Student: A tryptophan on a helix marks this site on a bacterial AraC effector-binding domain-containing protein, and the binder is a nanobody.

The target sequence: MKNIEPFKIIEIATETTNDSGKAAQDLGKLWEKFFTENIIGKIPNKKSDEIYSIYTDYESNYKGKYTCVIGLKVDSLTDIPEDLVGREFKGGEYLKFIAKGEMPKAVQDTWQEIWAKDETLNRSYTADFEVYDEKSQLGENSEVEIFIAVS

The starting nanobody: QVQLVESGGGLVQAGGSLRLSCAASGRTFSIKAMGWFRQAQGKEREFVATIIVDDGKTYYTNSVKGRFTISRDDATNTVYLQMNSLKPEDTAIYYCAASRSSYYYSIFDKRAMAYWGQGTQVTVSS

Here is the predicted structure of the unmutated complex.
């Protein structure tokens, strides 16, 4: 169990579902946009260079619609670029999972575990996130932290 | 171990063309994506283009779409960047890079690149 303090994100986002591979397609396009439009270079007042992939605005649980967000933590939401969005996340109590191994399999396997345990984890479905940094790019030694909101 | 060697840079007038090459040698079977980054004076190194080894799919930063074409010769493990309709803002050091993964951020993020070339200067005069 880990308590996460409130944080601010400047980001791009899309709606998706886990049905029939739709999330993989939509996430792929969102990540492509993030880099091909140089979103990192547009974000002011960055707190760090960690990239956050956030899942929120759940209609129900993981089987329904939700919003995927990709962005960076920032100190302030006063200077939001025209084509980007600012969002505040209130934090709270989280379970931390660590996806270890070759990507994307390690992340995919970790989400399968989370979904298999969904009814026992007391998930609050507020906002869940993955954190990408230098540790996520070490081949078979890669690590990606996944944070699941709980109540 | 993989080495990447760029060539083809130089001085060119606005509207002109250049073709960059990047030859990969060594343990090249580990490479899953190859691409190009560029760094203008006083700026951070930025993504330009990448090609996925397994399926040949290509990606471009928006400012170069329609002007630049990345391609790969499988037999020689060489990637090319054909740069047409060059503009002064394309002036930069161009770096070849390679990733050991084709997962999302691994083909775009400079921090995900396992191997880098030494760079080749491209200067576009007005």
């Amino acid at each position: 169990m880990k308590n996460i303090e409130p944080f601010k994100i400047i980001e791009i986002a899309t709606e998706t579902t886990n049905d029939s591979g739709k999330a993989a397609q939509d996430l792929g396009k969102l990540w492509e946009k993030f880099f091909t439009e140089n979103i990192i270079g547009k974000i002011p007042n960055k707190k760090s260079d960690e990239i956050y992939s956030i899942y929120t605005d759940y209609e129900s649980n993981y089987k329904g619609k939700y919003t995927c967000v990709i962005g960076l933590k920032v100190d302030s939401l006063t200077d939001i670029p025209e084509d980007l969005v600012g969002r505040e996340f209130k934090g709270g109590e989280y379970l931390k999972f660590i996806a270890k191994g070759e990507m994307p399999k390690a992340v995919q396997d970790t989400w399968q575990e989370i979904w298999a345990k969904d009814e026992t984890l007391n998930r609050s479905y507020t906002a869940d996130f993955e954190v990408y940094d230098e540790k996520s790019q070490l081949g078979e030694n890669s690590e990606v932290e996944i944070f699941i909101a709980v109540s | 171990q993989v080495q990447l060697v760029e060539s083809g840079g130089g001085l060119v007038q606005a509207g002109g063309s250049l073709r960059l090459s990047c030859a990969a040698s060594g343990r090249t079977f580990s490479i899953k994506a190859m691409g190009w980054f560029r760094q203008a004076q006083g700026k951070e190194r930025e993504f330009v283009a990448t090609i996925i080894v397994d399926d040949g799919k290509t990606y471009y930063t928006n400012s170069v779409k329609g002007r630049f074409t990345i391609s790969r010769d499988d037999a020689t493990n060489t990637v090319y960047l054909q740069m047409n309709s060059l503009k002064p803002e394309d002036t930069a050091i161009y770096y070849c890079a390679a990733s050991r993964s084709s997962y999302y951020y691994s083909i775009f993020d400079k921090r995900a690149m396992a191997y880098w070339g030494q760079g080749t200067q491209v200067t576009v005069s007005s």

How do they meet?

Tutor: Every structure and outcome here is predicted, with nothing measured. The binder's CDR3 loop covers that tryptophan, target Trp31, and nearby Phe35, while its CDR2 and framework meet target Glu32 and Thr36. Each variant mutates the best binder so far, the parent sequence.

Student: Is tyrosine 59 to leucine tolerated? This CDR2 tyrosine rests against target Glu32.

Tutor: No, predicted affinity drops. Leucine still touches target Glu32, and binder Lys57 gains a salt bridge to it, but the flat ring probably fits better.

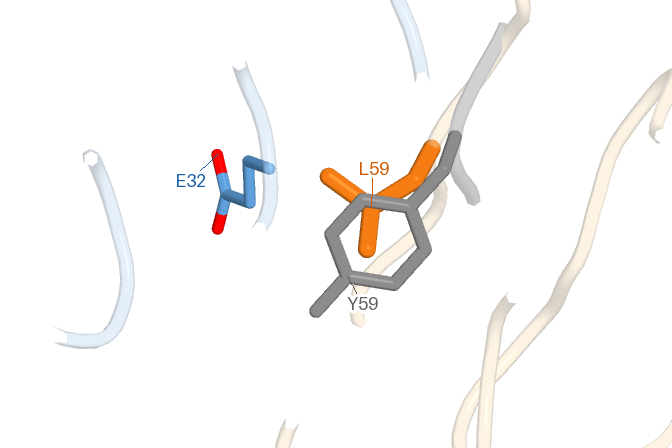
Tyrosine 59 to leucine beside target Glu32, with the old side chain gray, the new one orange and target residues blue. Only one of the repeated predictions is pictured each time, with dashes for its possible hydrogen bonds; the text counts only contacts that most of the models share.

Student: Is isoleucine 107 to proline a downgrade? That CDR3 residue has no lasting target contact.

Tutor: No, a predicted upgrade, and it becomes the parent sequence. Proline makes no contact either, but binder Tyr59 and Asp109 gain hydrogen bonds to target Glu32 and Gln137, respectively. Binder Tyr104 loses its bond to target Ala24, and binder Arg111 its packing against target Asp49. Proline may stiffen the loop in a useful shape.

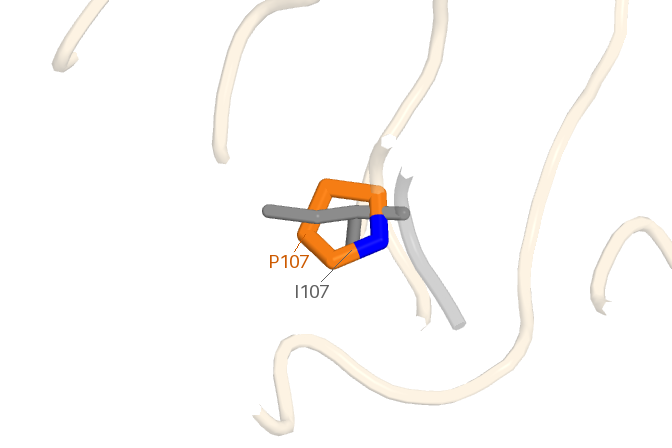
Isoleucine 107 to proline, with no target residue near enough to draw.

Student: What should we expect from phenylalanine 29 to serine, tyrosine 103 to alanine and tyrosine 104 to asparagine? Phe29, in CDR1, lacks steady contacts. Tyr103 touches target Met103 and Pro104 and hydrogen-bonds to target Tyr132, while Tyr104 covers target Leu27, Gly28 and Trp31.

Tutor: Binding is predicted to improve, and all three carry forward. Ala103 keeps target Met103 and Pro104, Asn104 keeps target Gly28 and Trp31, and Ser29 stays uninvolved. Binder Ser101 gains a hydrogen bond to the target's Met103 backbone, while binder Tyr105 loses one to target Ser136. Smaller residues may let the loop settle, though no single mutation can be credited.

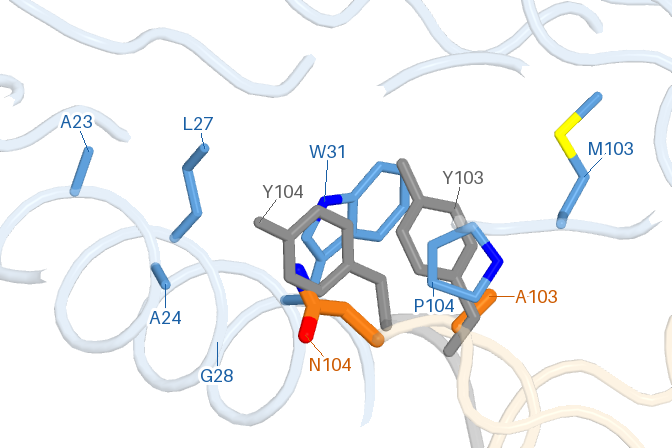
Tyrosine 103 to alanine and tyrosine 104 to asparagine, near target Gly28, Trp31, Met103 and Pro104.

Student: Does predicted affinity survive tyrosine 59 to methionine? The tyrosine now both touches and hydrogen-bonds to target Glu32.

Tutor: No, modelled affinity falls sharply. Methionine keeps only the packing, and binder Lys57 again pairs with target Glu32. CDR3 also loses contacts with target Met103 and Gly28, suggesting the ring helps position the whole binder.

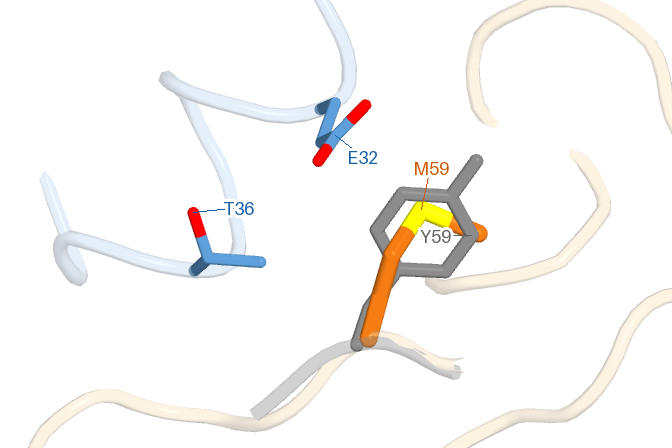
Tyrosine 59 to methionine, near target Glu32 and Thr36.

Student: Is it a step down to combine alanine 103 to aspartate, asparagine 104 to glycine and alanine 112 to methionine? Ala103 touches target Met103 and Pro104, Asn104 meets target Gly28 and Trp31, and Ala112 holds target Gln137 through packing and a backbone hydrogen bond.

Tutor: Yes, a steep one, with no reliable binding pose predicted. Charge beside nonpolar residues, a looser backbone or added bulk could each be responsible.

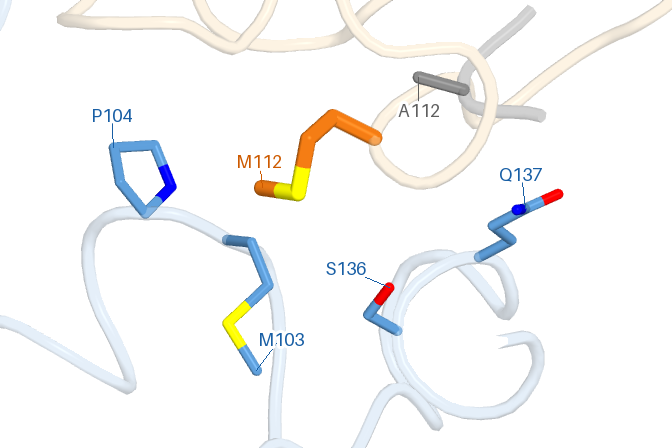
Alanine 112 to methionine, with target Met103, Pro104, Ser136 and Gln137.

Student: What is expected of serine 102 to isoleucine, tyrosine 105 to phenylalanine and arginine 111 to tyrosine? Ser102 grazes target Met103 and Pro104. Tyr105 nestles among target Trp31, Phe35, Tyr132 and Gln137. Arg111 touches target Glu134 and hydrogen-bonds to the target's Asp49 backbone.

Tutor: Predicted binding is much weaker, and the binder's placement becomes uncertain. Removing a positive charge between acidic residues may hurt, but that change is not isolated.

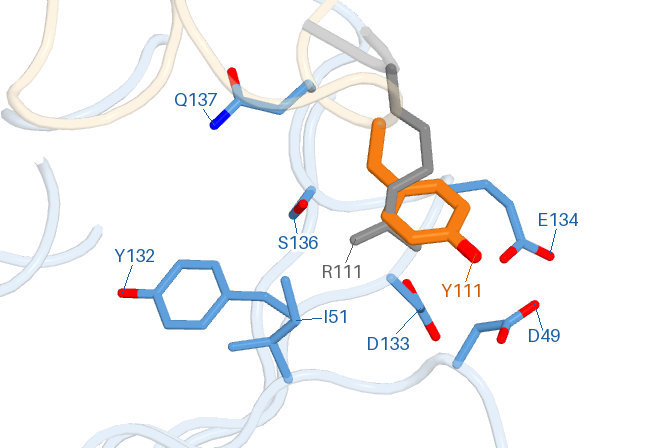
Arginine 111 to tyrosine, near target Asp49, Ile51 and Glu134.

Student: Are serine 101 to lysine, tyrosine 105 to phenylalanine and arginine 111 to phenylalanine tolerated together? Ser101 bonds to the target's Met103 backbone, and the others have the contacts just described.

Tutor: No, predicted affinity is far lower, without a trustworthy pose. Lysine might crowd the serine's spot, and neither phenylalanine side chain can hydrogen-bond.

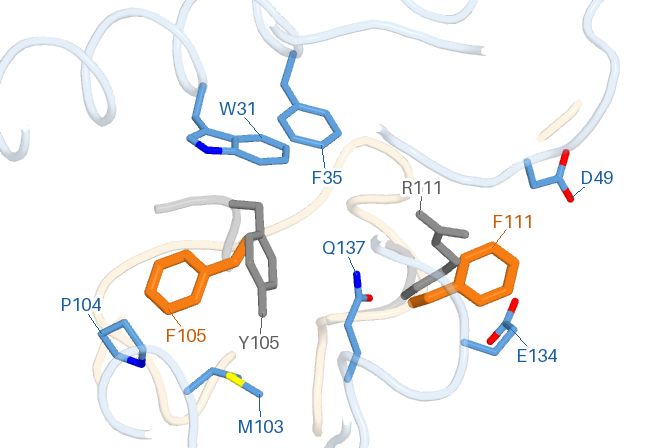
Tyrosine 105 and arginine 111 to phenylalanine, overlaid on the parent's pose near target Trp31, Phe35, Asp49 and Glu134.

Student: Should isoleucine 52 to valine count as a downgrade? This CDR2 residue makes no stable target contact.

Tutor: Yes, a predicted downgrade. Valine makes none either, and binder Tyr59 loses its hydrogen bond to target Glu32. The larger isoleucine may support the binder's loops.

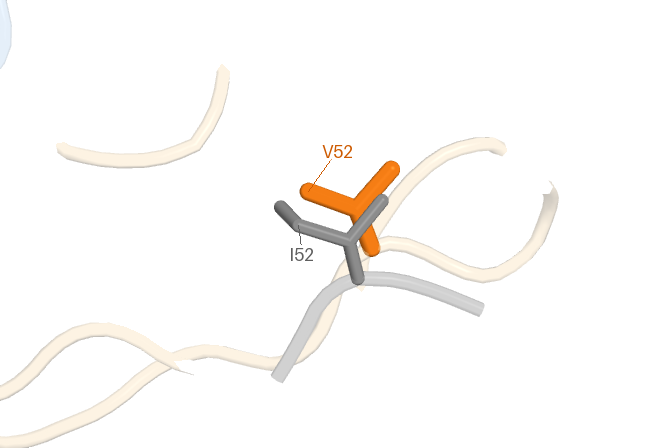
Isoleucine 52 to valine, with no target residue within drawing range.

Student: What is the likely result of aspartate 109 to arginine? The aspartate lies against target Phe35 and hydrogen-bonds to target Gln137.

Tutor: Binding is expected to diminish greatly, with no convincing pose. A long, oppositely charged side chain may not fit there.

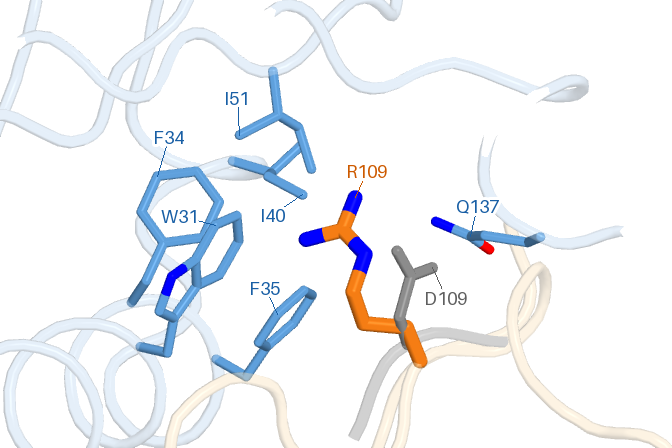
Aspartate 109 to arginine, overlaid on the parent's pose near target Phe35, Ile51 and Gln137.

Student: Is serine 102 to aspartate tolerated? The serine only brushes target Met103 and Pro104.

Tutor: No, computed affinity drops steeply and the pose is unresolved. Placing a charge against that nonpolar patch is plausibly costly.

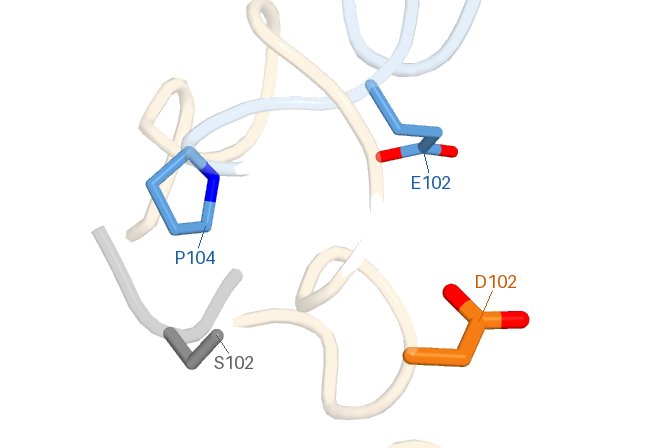
Serine 102 to aspartate, overlaid on the parent's pose near target Glu102 and Pro104.

Student: Are serine 102 to tyrosine, tyrosine 105 to phenylalanine and phenylalanine 108 to histidine a setback together? Ser102 skims target Met103 and Pro104, Tyr105 sits among the target's aromatics, and Phe108 leans on target Glu32 and Phe35.

Tutor: Yes, a large predicted setback, leaving no dependable pose. Bulk at 102 or polarity at 108 could contribute, but their effects cannot be separated.

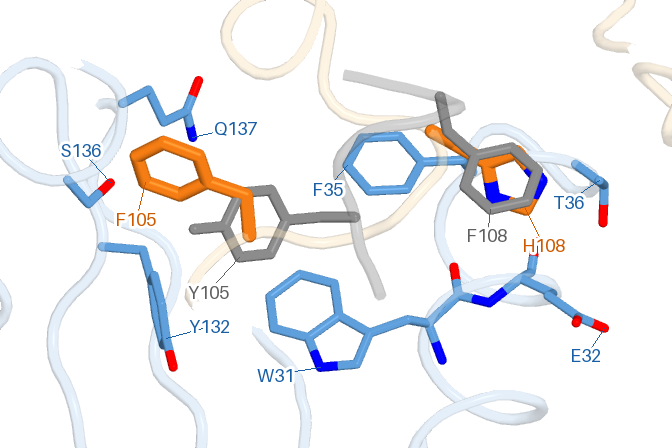
Tyrosine 105 to phenylalanine and phenylalanine 108 to histidine, overlaid on the parent's pose near target Trp31, Glu32 and Phe35.

Student: What should tyrosine 105 to phenylalanine do alone? The tyrosine contacts target Trp31, Phe35, Tyr132 and Gln137.

Tutor: It is expected to diminish binding. Phenylalanine keeps those neighbours, while binder Asn104 loses target Gly28, so the contacts do not clearly explain the hydroxyl's value. The predicted loss is milder than in the combinations, suggesting their other mutations add harm.

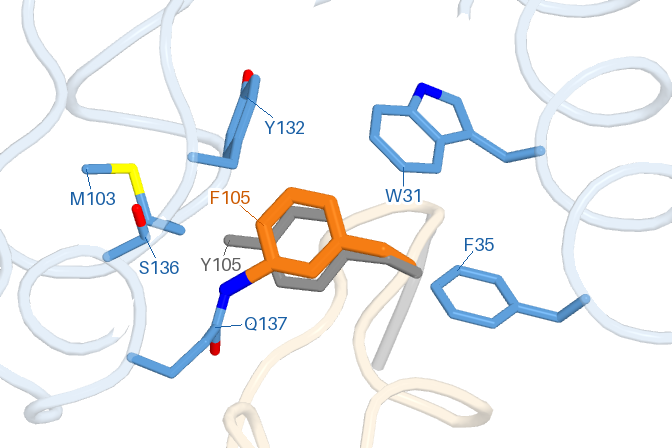
Tyrosine 105 to phenylalanine, among target Trp31, Phe35, Tyr132 and Gln137.

Student: Can the binder accept lysine 32 to tyrosine? This CDR1 lysine has no persistent target contact.

Tutor: Yes, predicted affinity even improves, making this the parent sequence. Tyr32 also stays off the target. Binder Tyr105 regains its hydrogen bond to the target's Ser136 backbone, although binder Tyr59 loses its bond to target Glu32 and binder Asn104 loses target Gly28. The benefit seems indirect, perhaps through supporting CDR3.

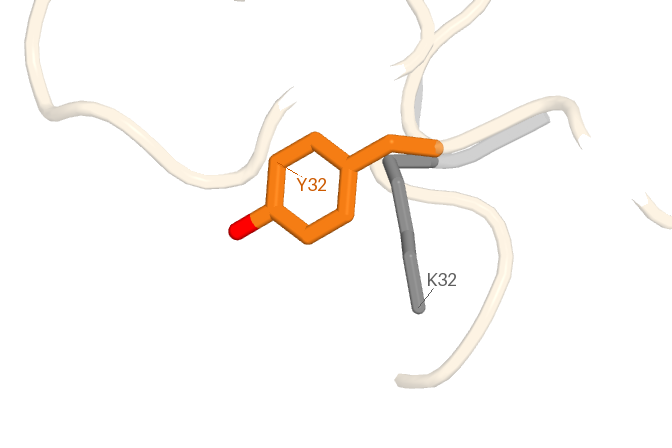
Lysine 32 to tyrosine, with no target residue close enough to show.

Student: Is aspartate 109 to alanine a downgrade? The aspartate now just rests on target Phe35.

Tutor: Yes, a severe one in the prediction, with no settled pose. Since arginine also fares badly, the carboxylate itself may matter, perhaps for loop shape.

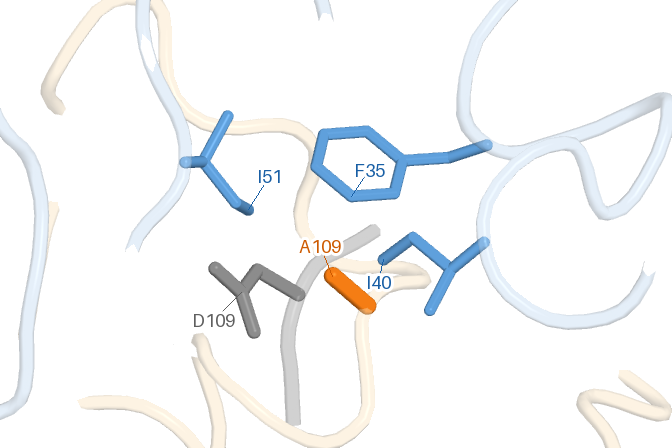
Aspartate 109 to alanine, near target Phe35, Ile40 and Ile51.

Student: What is the outlook for alanine 103 to threonine? The alanine meets target Met103 and Pro104.

Tutor: Modelled binding is far weaker, with uncertain placement. Tyrosine fits here in the starting binder, so threonine's branching near the backbone is a likelier cause than size alone.

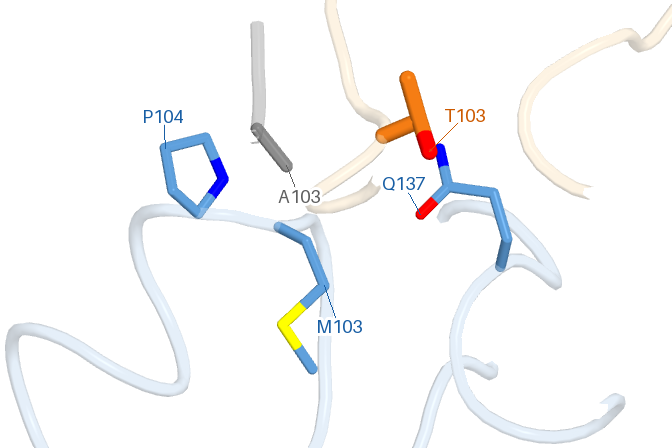
Alanine 103 to threonine, overlaid on the parent's pose near target Met103, Pro104 and Gln137.

Student: Is asparagine 104 to aspartate tolerated? The asparagine lies against target Trp31.

Tutor: No, much of the predicted affinity goes, and no clear pose emerges. The shapes are nearly identical, which implicates the new charge or the lost hydrogen-bond donor.

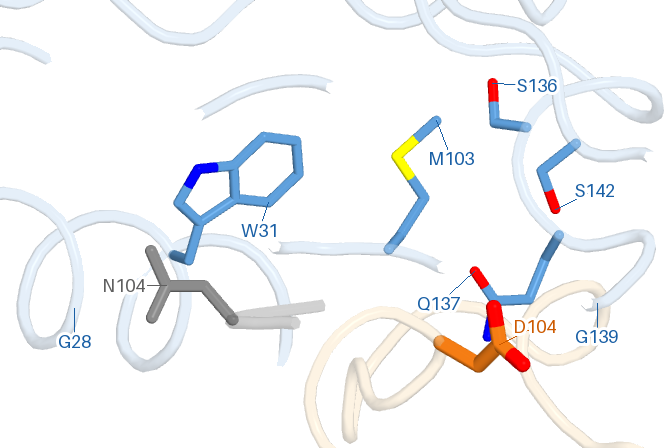
Asparagine 104 to aspartate, overlaid on the parent's pose near target Gly28 and Trp31.

Student: Do we lose ground with serine 102 to glutamine, tyrosine 105 to phenylalanine and phenylalanine 108 to lysine? Ser102 grazes target Met103 and Pro104, Tyr105 meets the target's aromatics and Ser136 backbone, and Phe108 covers target Glu32 and Phe35.

Tutor: Yes, a great deal by prediction, and the pose is unreliable. Phenylalanine cannot make tyrosine's hydrogen bond and lysine removes a ring beside target Phe35, though any of the three may contribute.

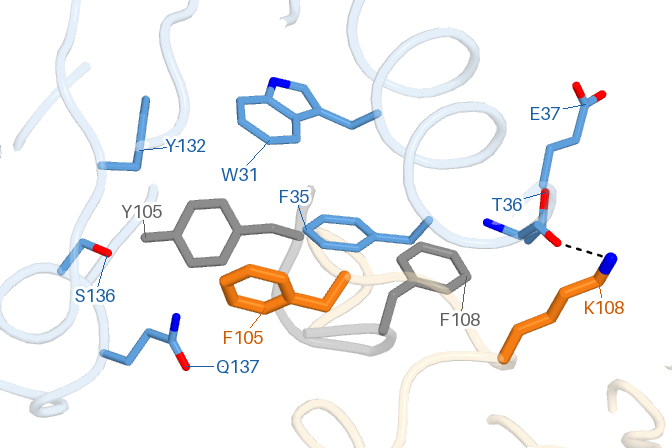
Tyrosine 105 to phenylalanine and phenylalanine 108 to lysine, near target Trp31, Phe35 and Ser136.

Student: What do we expect from asparagine 104 to arginine, arginine 111 to phenylalanine and alanine 112 to arginine? Asn104 touches target Trp31, Arg111 engages target Asp49 and Glu134, and Ala112 meets target Gln137.

Tutor: Binding is predicted to be much poorer, with no credible pose. The new arginines may crowd the interface, while phenylalanine seems ill suited to acidic neighbours.

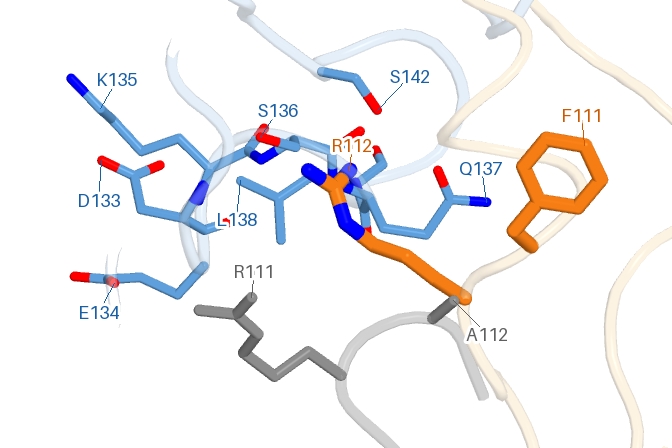
Arginine 111 to phenylalanine and alanine 112 to arginine, overlaid on the parent's pose near target Glu134 and Gln137.

Student: Which design comes out best overall?

Tutor: The one carrying Ser29, Tyr32, Ala103, Asn104 and Pro107, which is predicted to bind far better than the start, with a confidently modelled interface.

Its sequence: QVQLVESGGGLVQAGGSLRLSCAASGRTSSIYAMGWFRQAQGKEREFVATIIVDDGKTYYTNSVKGRFTISRDDATNTVYLQMNSLKPEDTAIYYCAASRSSANYSPFDKRAMAYWGQGTQVTVSS

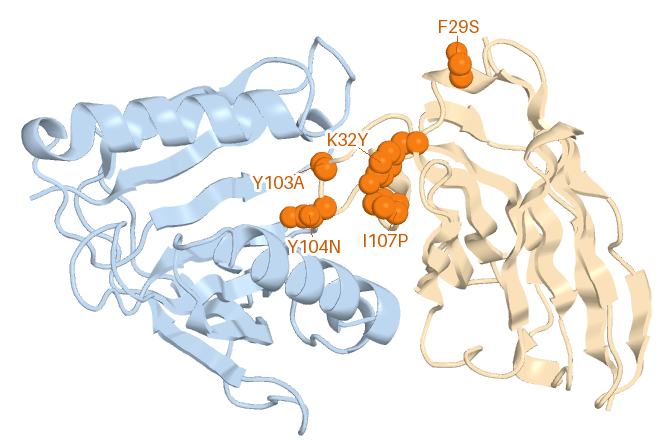
The final complex, with the target pale blue, the binder pale orange and side chains that differ from the start as orange spheres.

Student: So what does this target want from a binder?

Tutor: The predictions favor aromatics along the Trp31 helix: binder Tyr105, hydroxyl included, against target Trp31, Phe35 and Tyr132; binder Phe108 on target Phe35; and binder Tyr59 on target Glu32. The binder's framework adds Phe47, Thr61 and Asn62 around target Thr36, though these go untested.

In CDR3, they favor small, uncharged Ser101, Ser102 and Ala103 beside target Met103 and Pro104, neutral Asn104 on target Trp31, and Asp109 by target Phe35. Binder Arg111 faces target Asp49 and Glu134, and binder Ala112 meets target Gln137, although evidence for positions 101, 108, 111 and 112 comes only from combined mutations. Away from direct contact, the predictions prefer binder Pro107, Tyr32 and Ile52. They argue against negative charge at 102 or 104, threonine at 103, aliphatic replacements at 59, and giving up the aspartate at 109.